# Mutating a minibinder against an LTXXQ motif family protein

The target was an LTXXQ motif family protein from the Bacteroidota/Chlorobiota group.

Target sequence: MTTTIAIRTLVLAGIIAFGAAEMSAQQPVESRVRRVPVSQQHLQPTSVAPIAASAKSELKLTAQQSTKIAAMSNQVAALQAERTKLWSEYKAITARPDYSDDIAFAEAAPRMKRIVEINEQLAPIVARHKTEIATVLNPTQLSRVNTLAASAN

Starting binder sequence: SVAEIEAEIEALIDNTNEAQAEIYTKIFQVEDAIKAVKASDLSEEEKEEIIEQLEEAMKELVKQMRKVNKDYKRELKELKKELKEAKAQ

In silico complex, binder last:
């Protein structure tokens, strides 16, 4: 019963994704997306804990704050770094003069698949970090971390 | 101007990569759905019906990816030609 419900929910999600993709493919030619694209944070969950950890001195973190931020950073730093490298490699593949459908599916797709897997692993962790970081850092420290994160892009 | 064309090329690449990522994510979701259906305890008739629908969705997603890539290559070629002409001025 529960397994059947989960399967039907997953199938509905797949069918809905098909419908949304078909709608997107028919969008108007001229789009404001071409101006300056904005990073889609809901598609790439990111914790600022590594930035907070690396800015320990600037933020004047207490020893207790430093310990908590470092622990949070350790949960995400390797995955977030791997994702950044994969995006760089993905972009390089699409920029190749010989870029083709074959290269897209053979070389670009595996990298995107790993990026999606990393995003799925990070999503619950990042959601917890958004709450936890606000309890660890004071408002001034948190504001500064968010500014640093925006400029690091 | 040269700077404006360079900015348009950069935006084209970023927008194309975002469109590709959205389509790939849906392709992977359809792949996972097919695997889940095959592993389920649904009847074989139910599995075949659902998998047929999911394979049709997959075909459309692959077609959309090919269109995105075709449009990207055409637009990039046009912008690079404009850039070359602007630099020759």

All structures and binding effects described here were computed, and none was measured.

## Y24L, F28Q and E31D

Together, Y24L, F28Q and E31D were predicted to destabilize the complex severely. In the starting binder's first helix, Tyr24 packed against target Tyr90, Ala109 and Met112 and hydrogen-bonded to the Ala104 backbone. Binder Phe28 lay on target Met112, Lys113 and Val116, while Glu31 formed a salt bridge with that lysine. The mutant could not be placed reliably on the target. Removing both rings and shortening the acid probably stripped too much from one patch.

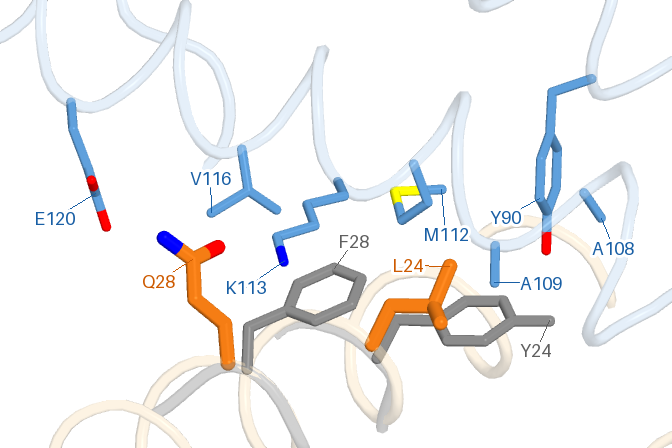
Y24L and F28Q, overlaid on the earlier pose near target Tyr90, Met112 and Lys113, with old side chains gray, new ones orange and target residues blue. Throughout, dashed lines are the polar contacts of just the one model drawn; a bond that most other predictions lack is treated as absent in the text.

## N17H, D32N and L42F

The mutant carrying N17H, D32N and L42F was predicted to form a far less stable complex, and its position was uncertain. Binder Asn17 had rested on target Tyr90 and hydrogen-bonded to Thr94, whereas binder Asp32 and Leu42 had made little contact. A bulkier histidine may have crowded the first site, but it was not tested alone.

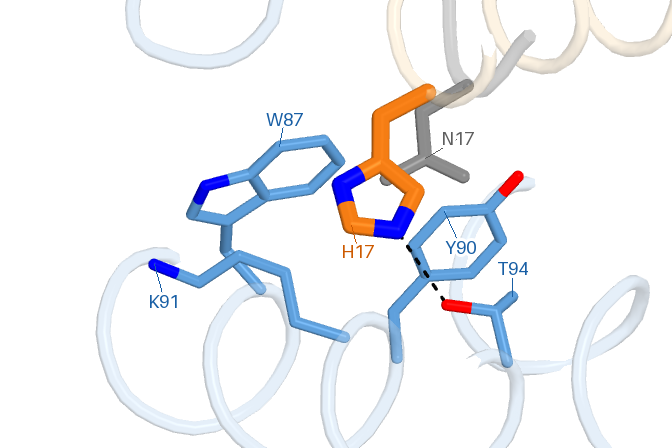
N17H beside target Trp87, Tyr90, Lys91 and Thr94.

## Y24H

On its own, Y24H was predicted to destabilize the complex greatly. No dependable binding arrangement emerged. Histidine's smaller ring presumably could not replace tyrosine's packing and its reach to the target's Ala104 backbone, at least with the neighboring binder residues unchanged.

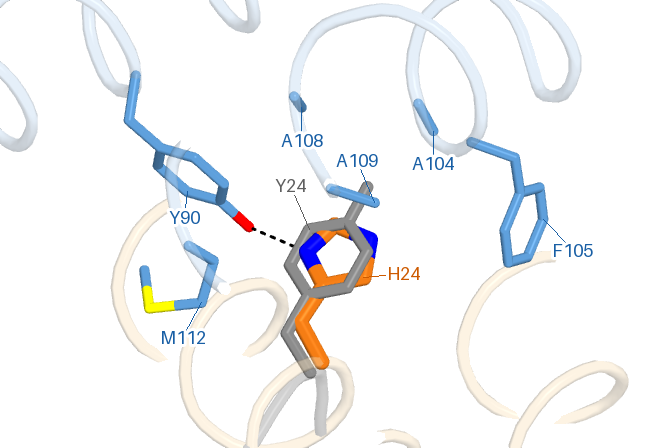
Y24H among target Tyr90, Ala104, Ala109 and Met112.

## Q29I, Q64N and Y72K

Combining Q29I, Q64N and Y72K brought a large predicted loss of stability. In the binder's second helix, Gln64 had packed on target Ala21 and Ala25 and bonded to the Ala21 backbone. The shorter Asn64 held no lasting contact, nor did binder Ile29. Binder Lys72 kept tyrosine's hydrogen bond to the target's Thr94 backbone but not its packing on Thr94 and Tyr99. Binder Gln20 and Asn69 also lost their bonds to Tyr99, so a general loosening there may have outweighed new contacts made by binder Glu18.

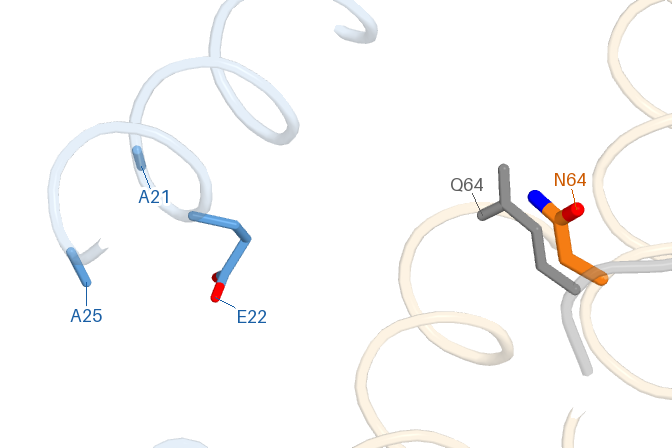
Q64N next to target Ala21, Glu22 and Ala25.

## Q64E

Q64E left the predicted stability essentially unchanged. The binder shifted, with Glu64 lying against target Met23 instead of Ala21 and Ala25, and packing on target Ile7, Val11 and Phe18 disappeared. These contacts seemed dispensable, but the mutation offered no gain, and the starting design remained the running best.

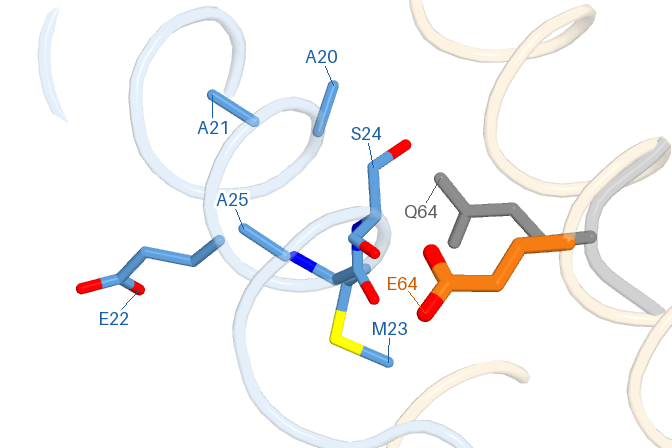
Q64E near target Ala21, Glu22, Met23 and Ala25.

## T25A, K26Y and F28Y

With T25A, K26Y and F28Y, the predicted complex was much less stable. Binder Ala25 grazed target Val116 as threonine had, and Tyr26 covered target Ala17 and Ala21 as lysine had. Binder Tyr28 gained a hydrogen bond to the target's Ala109 backbone but no longer packed on Met112. A hydroxyl may be awkward in this largely nonpolar patch, although the contacts did not explain so large a loss.

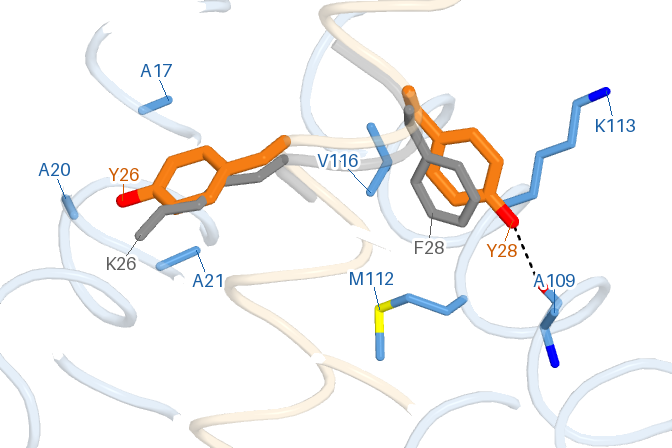
F28Y and K26Y with target Ala17, Ala21, Ala109, Met112, Lys113 and Val116.

## Y24K, S40G and E60Q

Y24K, S40G and E60Q were jointly predicted to destabilize the complex sharply, leaving no trustworthy model of it. Binder Ser40, in the loop, had touched target Ile7, and binder Glu60 had packed on target Phe18 close to the like-charged Glu22. Any relief from removing that charge was not enough. A plausible culprit was binder Lys24, which put a flexible, charged chain where a ring had lain among target Tyr90, Ala109 and Met112.

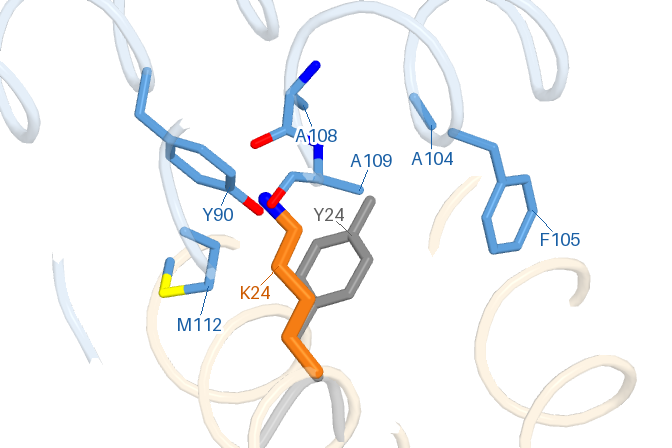
Y24K, overlaid on the earlier pose beside target Tyr90, Ala109 and Met112.

## E18Y, F28W and Y72D

For E18Y, F28W and Y72D, the prediction was a steep fall in stability. The mutant had no well-defined placement. Binder Glu18 had packed on target Gln40, and both it and Phe28 were replaced by larger residues that may not have fitted. Meanwhile, a short, charged Asp72 could hardly reproduce tyrosine's packing on target Thr94 and Tyr99.

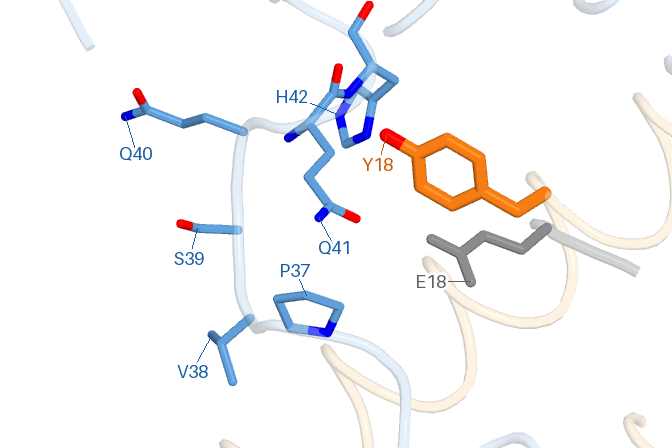
E18Y alongside the target loop from Pro37 to His42.

## D71E

D71E was predicted to stabilize the complex. In the binder's second helix, Asp71 had lacked a stable partner, while glutamate, longer by one methylene, just reached target Val29. Elsewhere, binder Glu18 gained packing on target His42, and binder Ala57 lost its contact with target Phe18. These small changes did not clearly explain the benefit. The mutant became the running best, and D71E was carried forward.

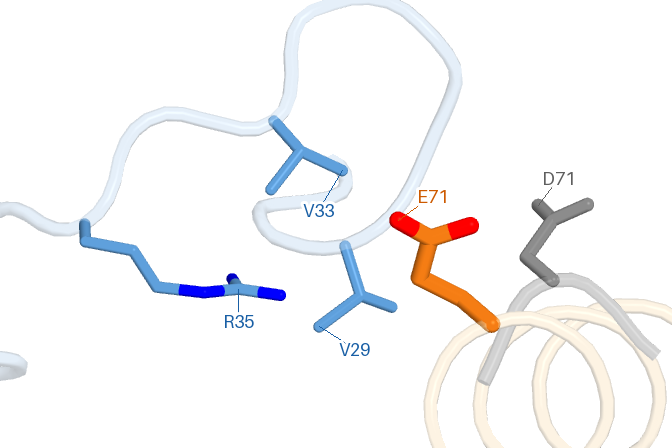
D71E near target Val29, Val33 and Arg35.

## L42V

L42V made no appreciable difference to the predicted stability and was not kept. In the binder's loop, leucine had skimmed target Thr4, and valine skimmed Thr4 and Ile7. Binder Ala57 regained target Phe18, while binder Glu18 left target His42. A residue so peripheral could apparently shrink at little cost.

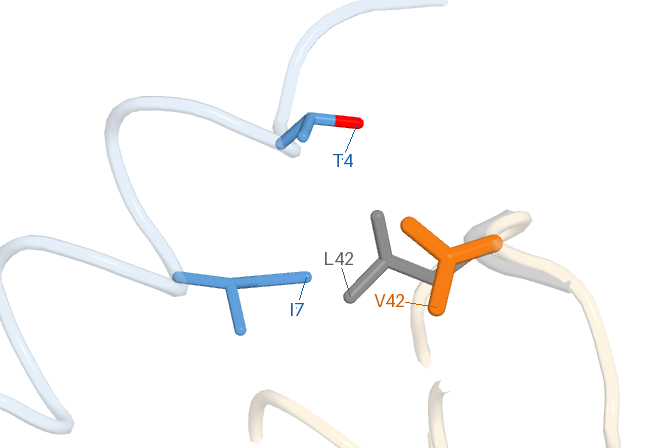
L42V near target Thr4 and Ile7, with the old binder overlaid on the new pose.

## E22Q, D41S and K73S

The combination of E22Q, D41S and K73S was predicted to be strongly destabilizing. Binder position 22 had no firm partner before or after, and Ser41 lost aspartate's faint contact with target Thr4. Binder Lys73 had hydrogen-bonded to the target's Tyr99 backbone, which the much shorter serine did not do. The binder shifted, gaining contact with target Pro37 but losing it with Phe105. Loss of the lysine's anchor may have contributed.

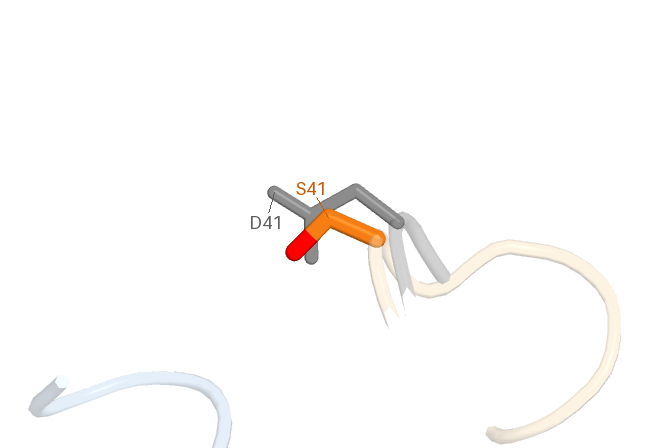
D41S, with the old binder overlaid on the new pose and no target residue close enough to be drawn.

## E18D, L42F and L54I

Introducing E18D, L42F and L54I was predicted to destabilize the complex. Binder Asp18 hydrogen-bonded to target His42, where glutamate had packed, and binder Phe42 lay against target Arg8. Binder Ile54 lost leucine's packing on target Ile15, perhaps because its branch sits nearer the backbone. The binder moved, and the new contacts apparently did not compensate.

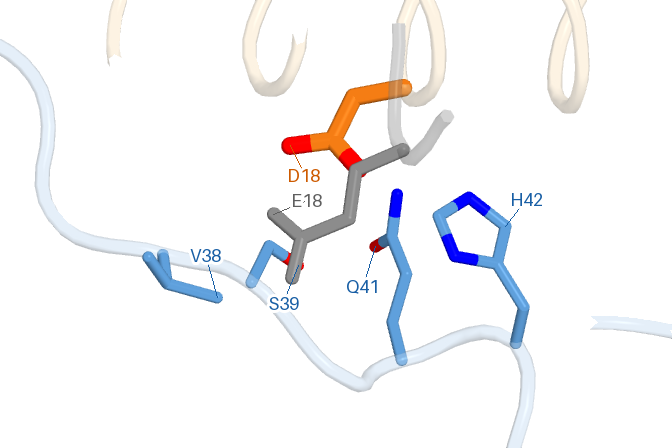
E18D beside target Val38, Ser39, Gln41 and His42.

## N17L, Q20V and V68K

N17L, Q20V and V68K caused a major drop in predicted stability, with no reliable docking. Binder Gln20 had hydrogen-bonded to target Tyr90 and Tyr99, and binder Asn17 to Thr94. Leucine and valine side chains cannot make such bonds and may have packed too poorly to replace them. Binder Val68 had been without a regular partner, so the lysine's role was unclear.

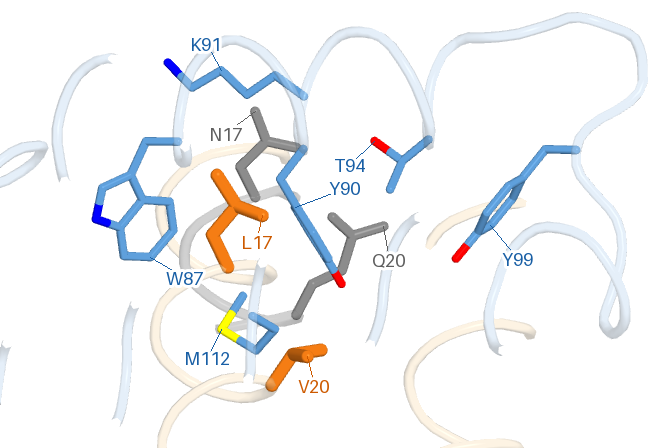
N17L and Q20V facing target Trp87, Tyr90, Thr94 and Tyr99.

## N17A, Q20F and Y24H

As a set, N17A, Q20F and Y24H were predicted to stabilize the complex. These positions lie on successive turns of the binder's first helix. Ala17 gave up the hydrogen bond to target Thr94 but nestled against Trp87, Tyr90 and Lys91. Binder Phe20 traded glutamine's side-chain bonds for packing on target Tyr90, Thr94 and Tyr99, with its backbone bonded to Tyr90. Binder His24 lost tyrosine's contacts with target Ala104 and Phe105, kept the packing on Tyr90, Ala109 and Met112, and added a hydrogen bond to Tyr90.

Y24H alone had been very unfavorable in the starting design, so its effect seemed to depend on its surroundings. Perhaps the ring gained at position 20 made up for the smaller one at 24, while alanine let the helix settle closer. No single mutation could be credited, and all three joined D71E in the running best.

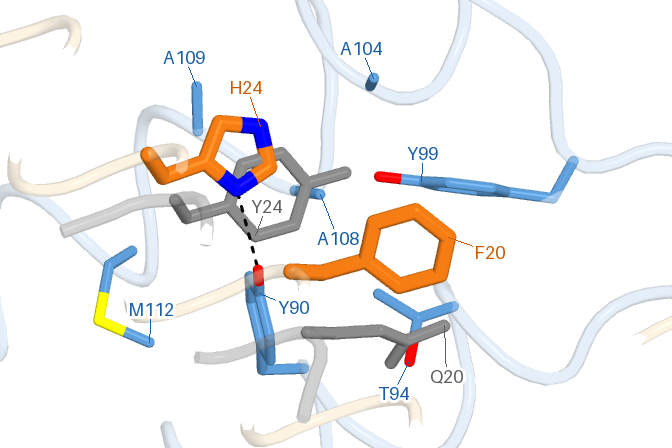
Y24H and Q20F around target Tyr90, Thr94, Tyr99, Ala109 and Met112.

## A17L, A33M and M65F

Adding A17L, A33M and M65F was predicted to destabilize the complex heavily. The mutant's position could not be established. Binder Ala17 had fitted against target Trp87, Tyr90 and Lys91, binder Ala33 against target Leu10, and binder Met65 against target Ala104. Each mutation added bulk at an existing contact, making crowding a reasonable explanation.

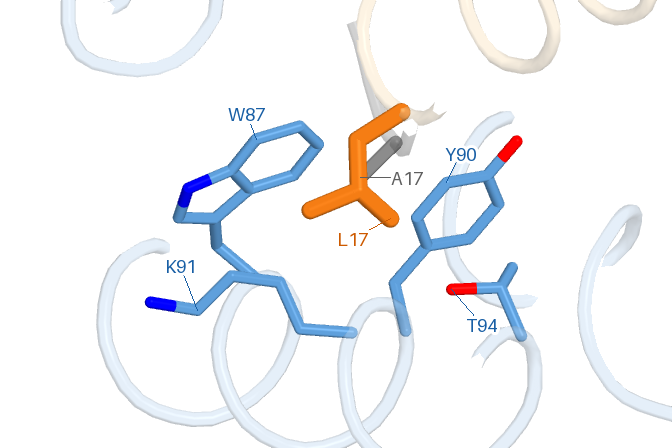
A17L against target Trp87, Tyr90, Lys91 and Thr94.

## Q64E with N17A, Q20F, Y24H and D71E

In this background, Q64E was again neutral for predicted stability and was set aside. Binder Gln64 had packed on target Ala25, whereas glutamate found no consistent partner. The binder shifted, and its Ala57 and Glu60 left target Phe18, again suggesting that this region contributed little.

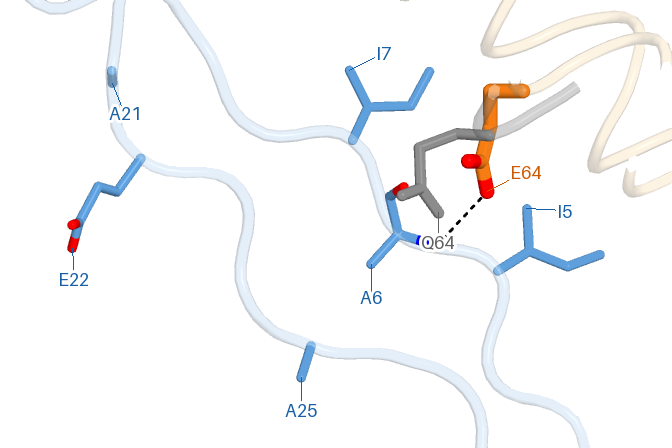
Q64E near target Ile7, Ala21, Glu22 and Ala25.

## T25I, E60A and K67E

T25I, E60A and K67E together were predicted neither to stabilize nor to destabilize the complex, and were not retained. Binder Ile25 turned threonine's glancing contact with target Val116 into real packing. Binder Ala60 removed the like charge near target Glu22 but also lost the packing on Phe18, while binder position 67 stayed unengaged. The binder shifted, and its Lys26 left target Ala21. Gains and losses may have canceled.

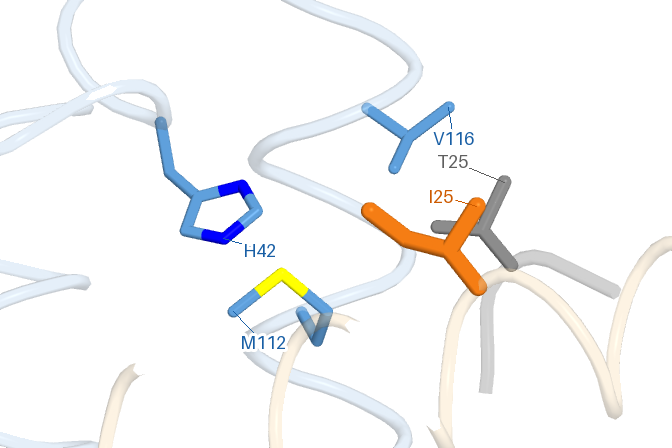
T25I beside target His42, Met112 and Val116.

## A17R

A17R by itself was predicted to destabilize the complex drastically, and no credible bound structure resulted. Binder Ala17 had tucked its methyl group against target Trp87, Tyr90 and Lys91. Arginine was probably too large for that space and would have brought a positive charge close to the lysine. The histidine and leucine mutants were consistent with a size limit, although they carried other mutations too.

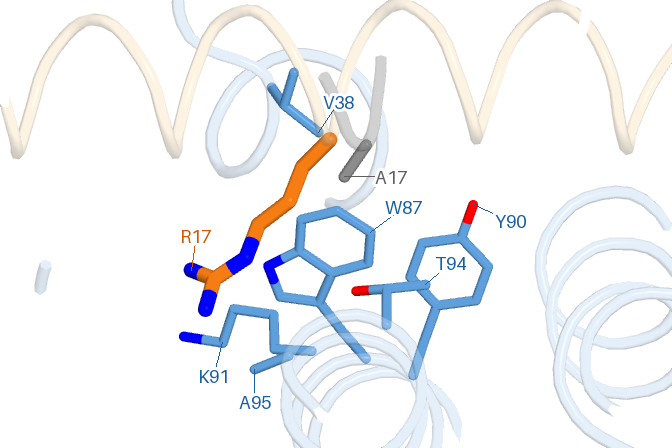
A17R among target Trp87, Tyr90, Lys91 and Thr94.

## The final design

The best design overall carried N17A, Q20F, Y24H and D71E. Its complex was predicted to be far more stable than the starting one, with a confidently modelled interface.

Final binder sequence: SVAEIEAEIEALIDNTAEAFAEIHTKIFQVEDAIKAVKASDLSEEEKEEIIEQLEEAMKELVKQMRKVNKEYKRELKELKKELKEAKAQ

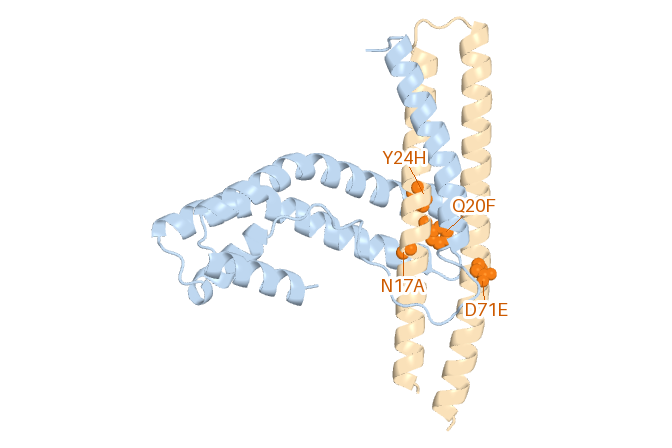
The whole final complex, with the target pale blue, the binder pale orange and the side chains that differ from the start as orange spheres.

## What the target wants from a binder

The predictions favored a binder helix fitted closely around target Tyr90, with a small residue at binder position 17, phenylalanine at 20 and histidine at 24, taken as a set. They also favored keeping binder Phe28 on target Ala109, Met112, Lys113 and Val116. In the second helix, Asn69, Tyr72 and Lys73 supplied hydrogen bonds to the target backbone from Ala95 to Tyr99, and glutamate was preferred to aspartate at position 71. Salt bridges from binder Asp14 to target Lys91 and binder Arg66 to target Asp101 flanked this core, though neither was tested.

The predictions argued against bulk at binder position 17 and against changing Tyr24 to histidine alone. Mutants that lost the ring at 24 or 72, replaced Phe28 or shortened Lys73 also fared badly, always in company with other mutations. Binder positions 42, 60 and 64 accepted some changes, and contacts with target Ile7, Val11 and Phe18 appeared to matter less than the fit around Tyr90.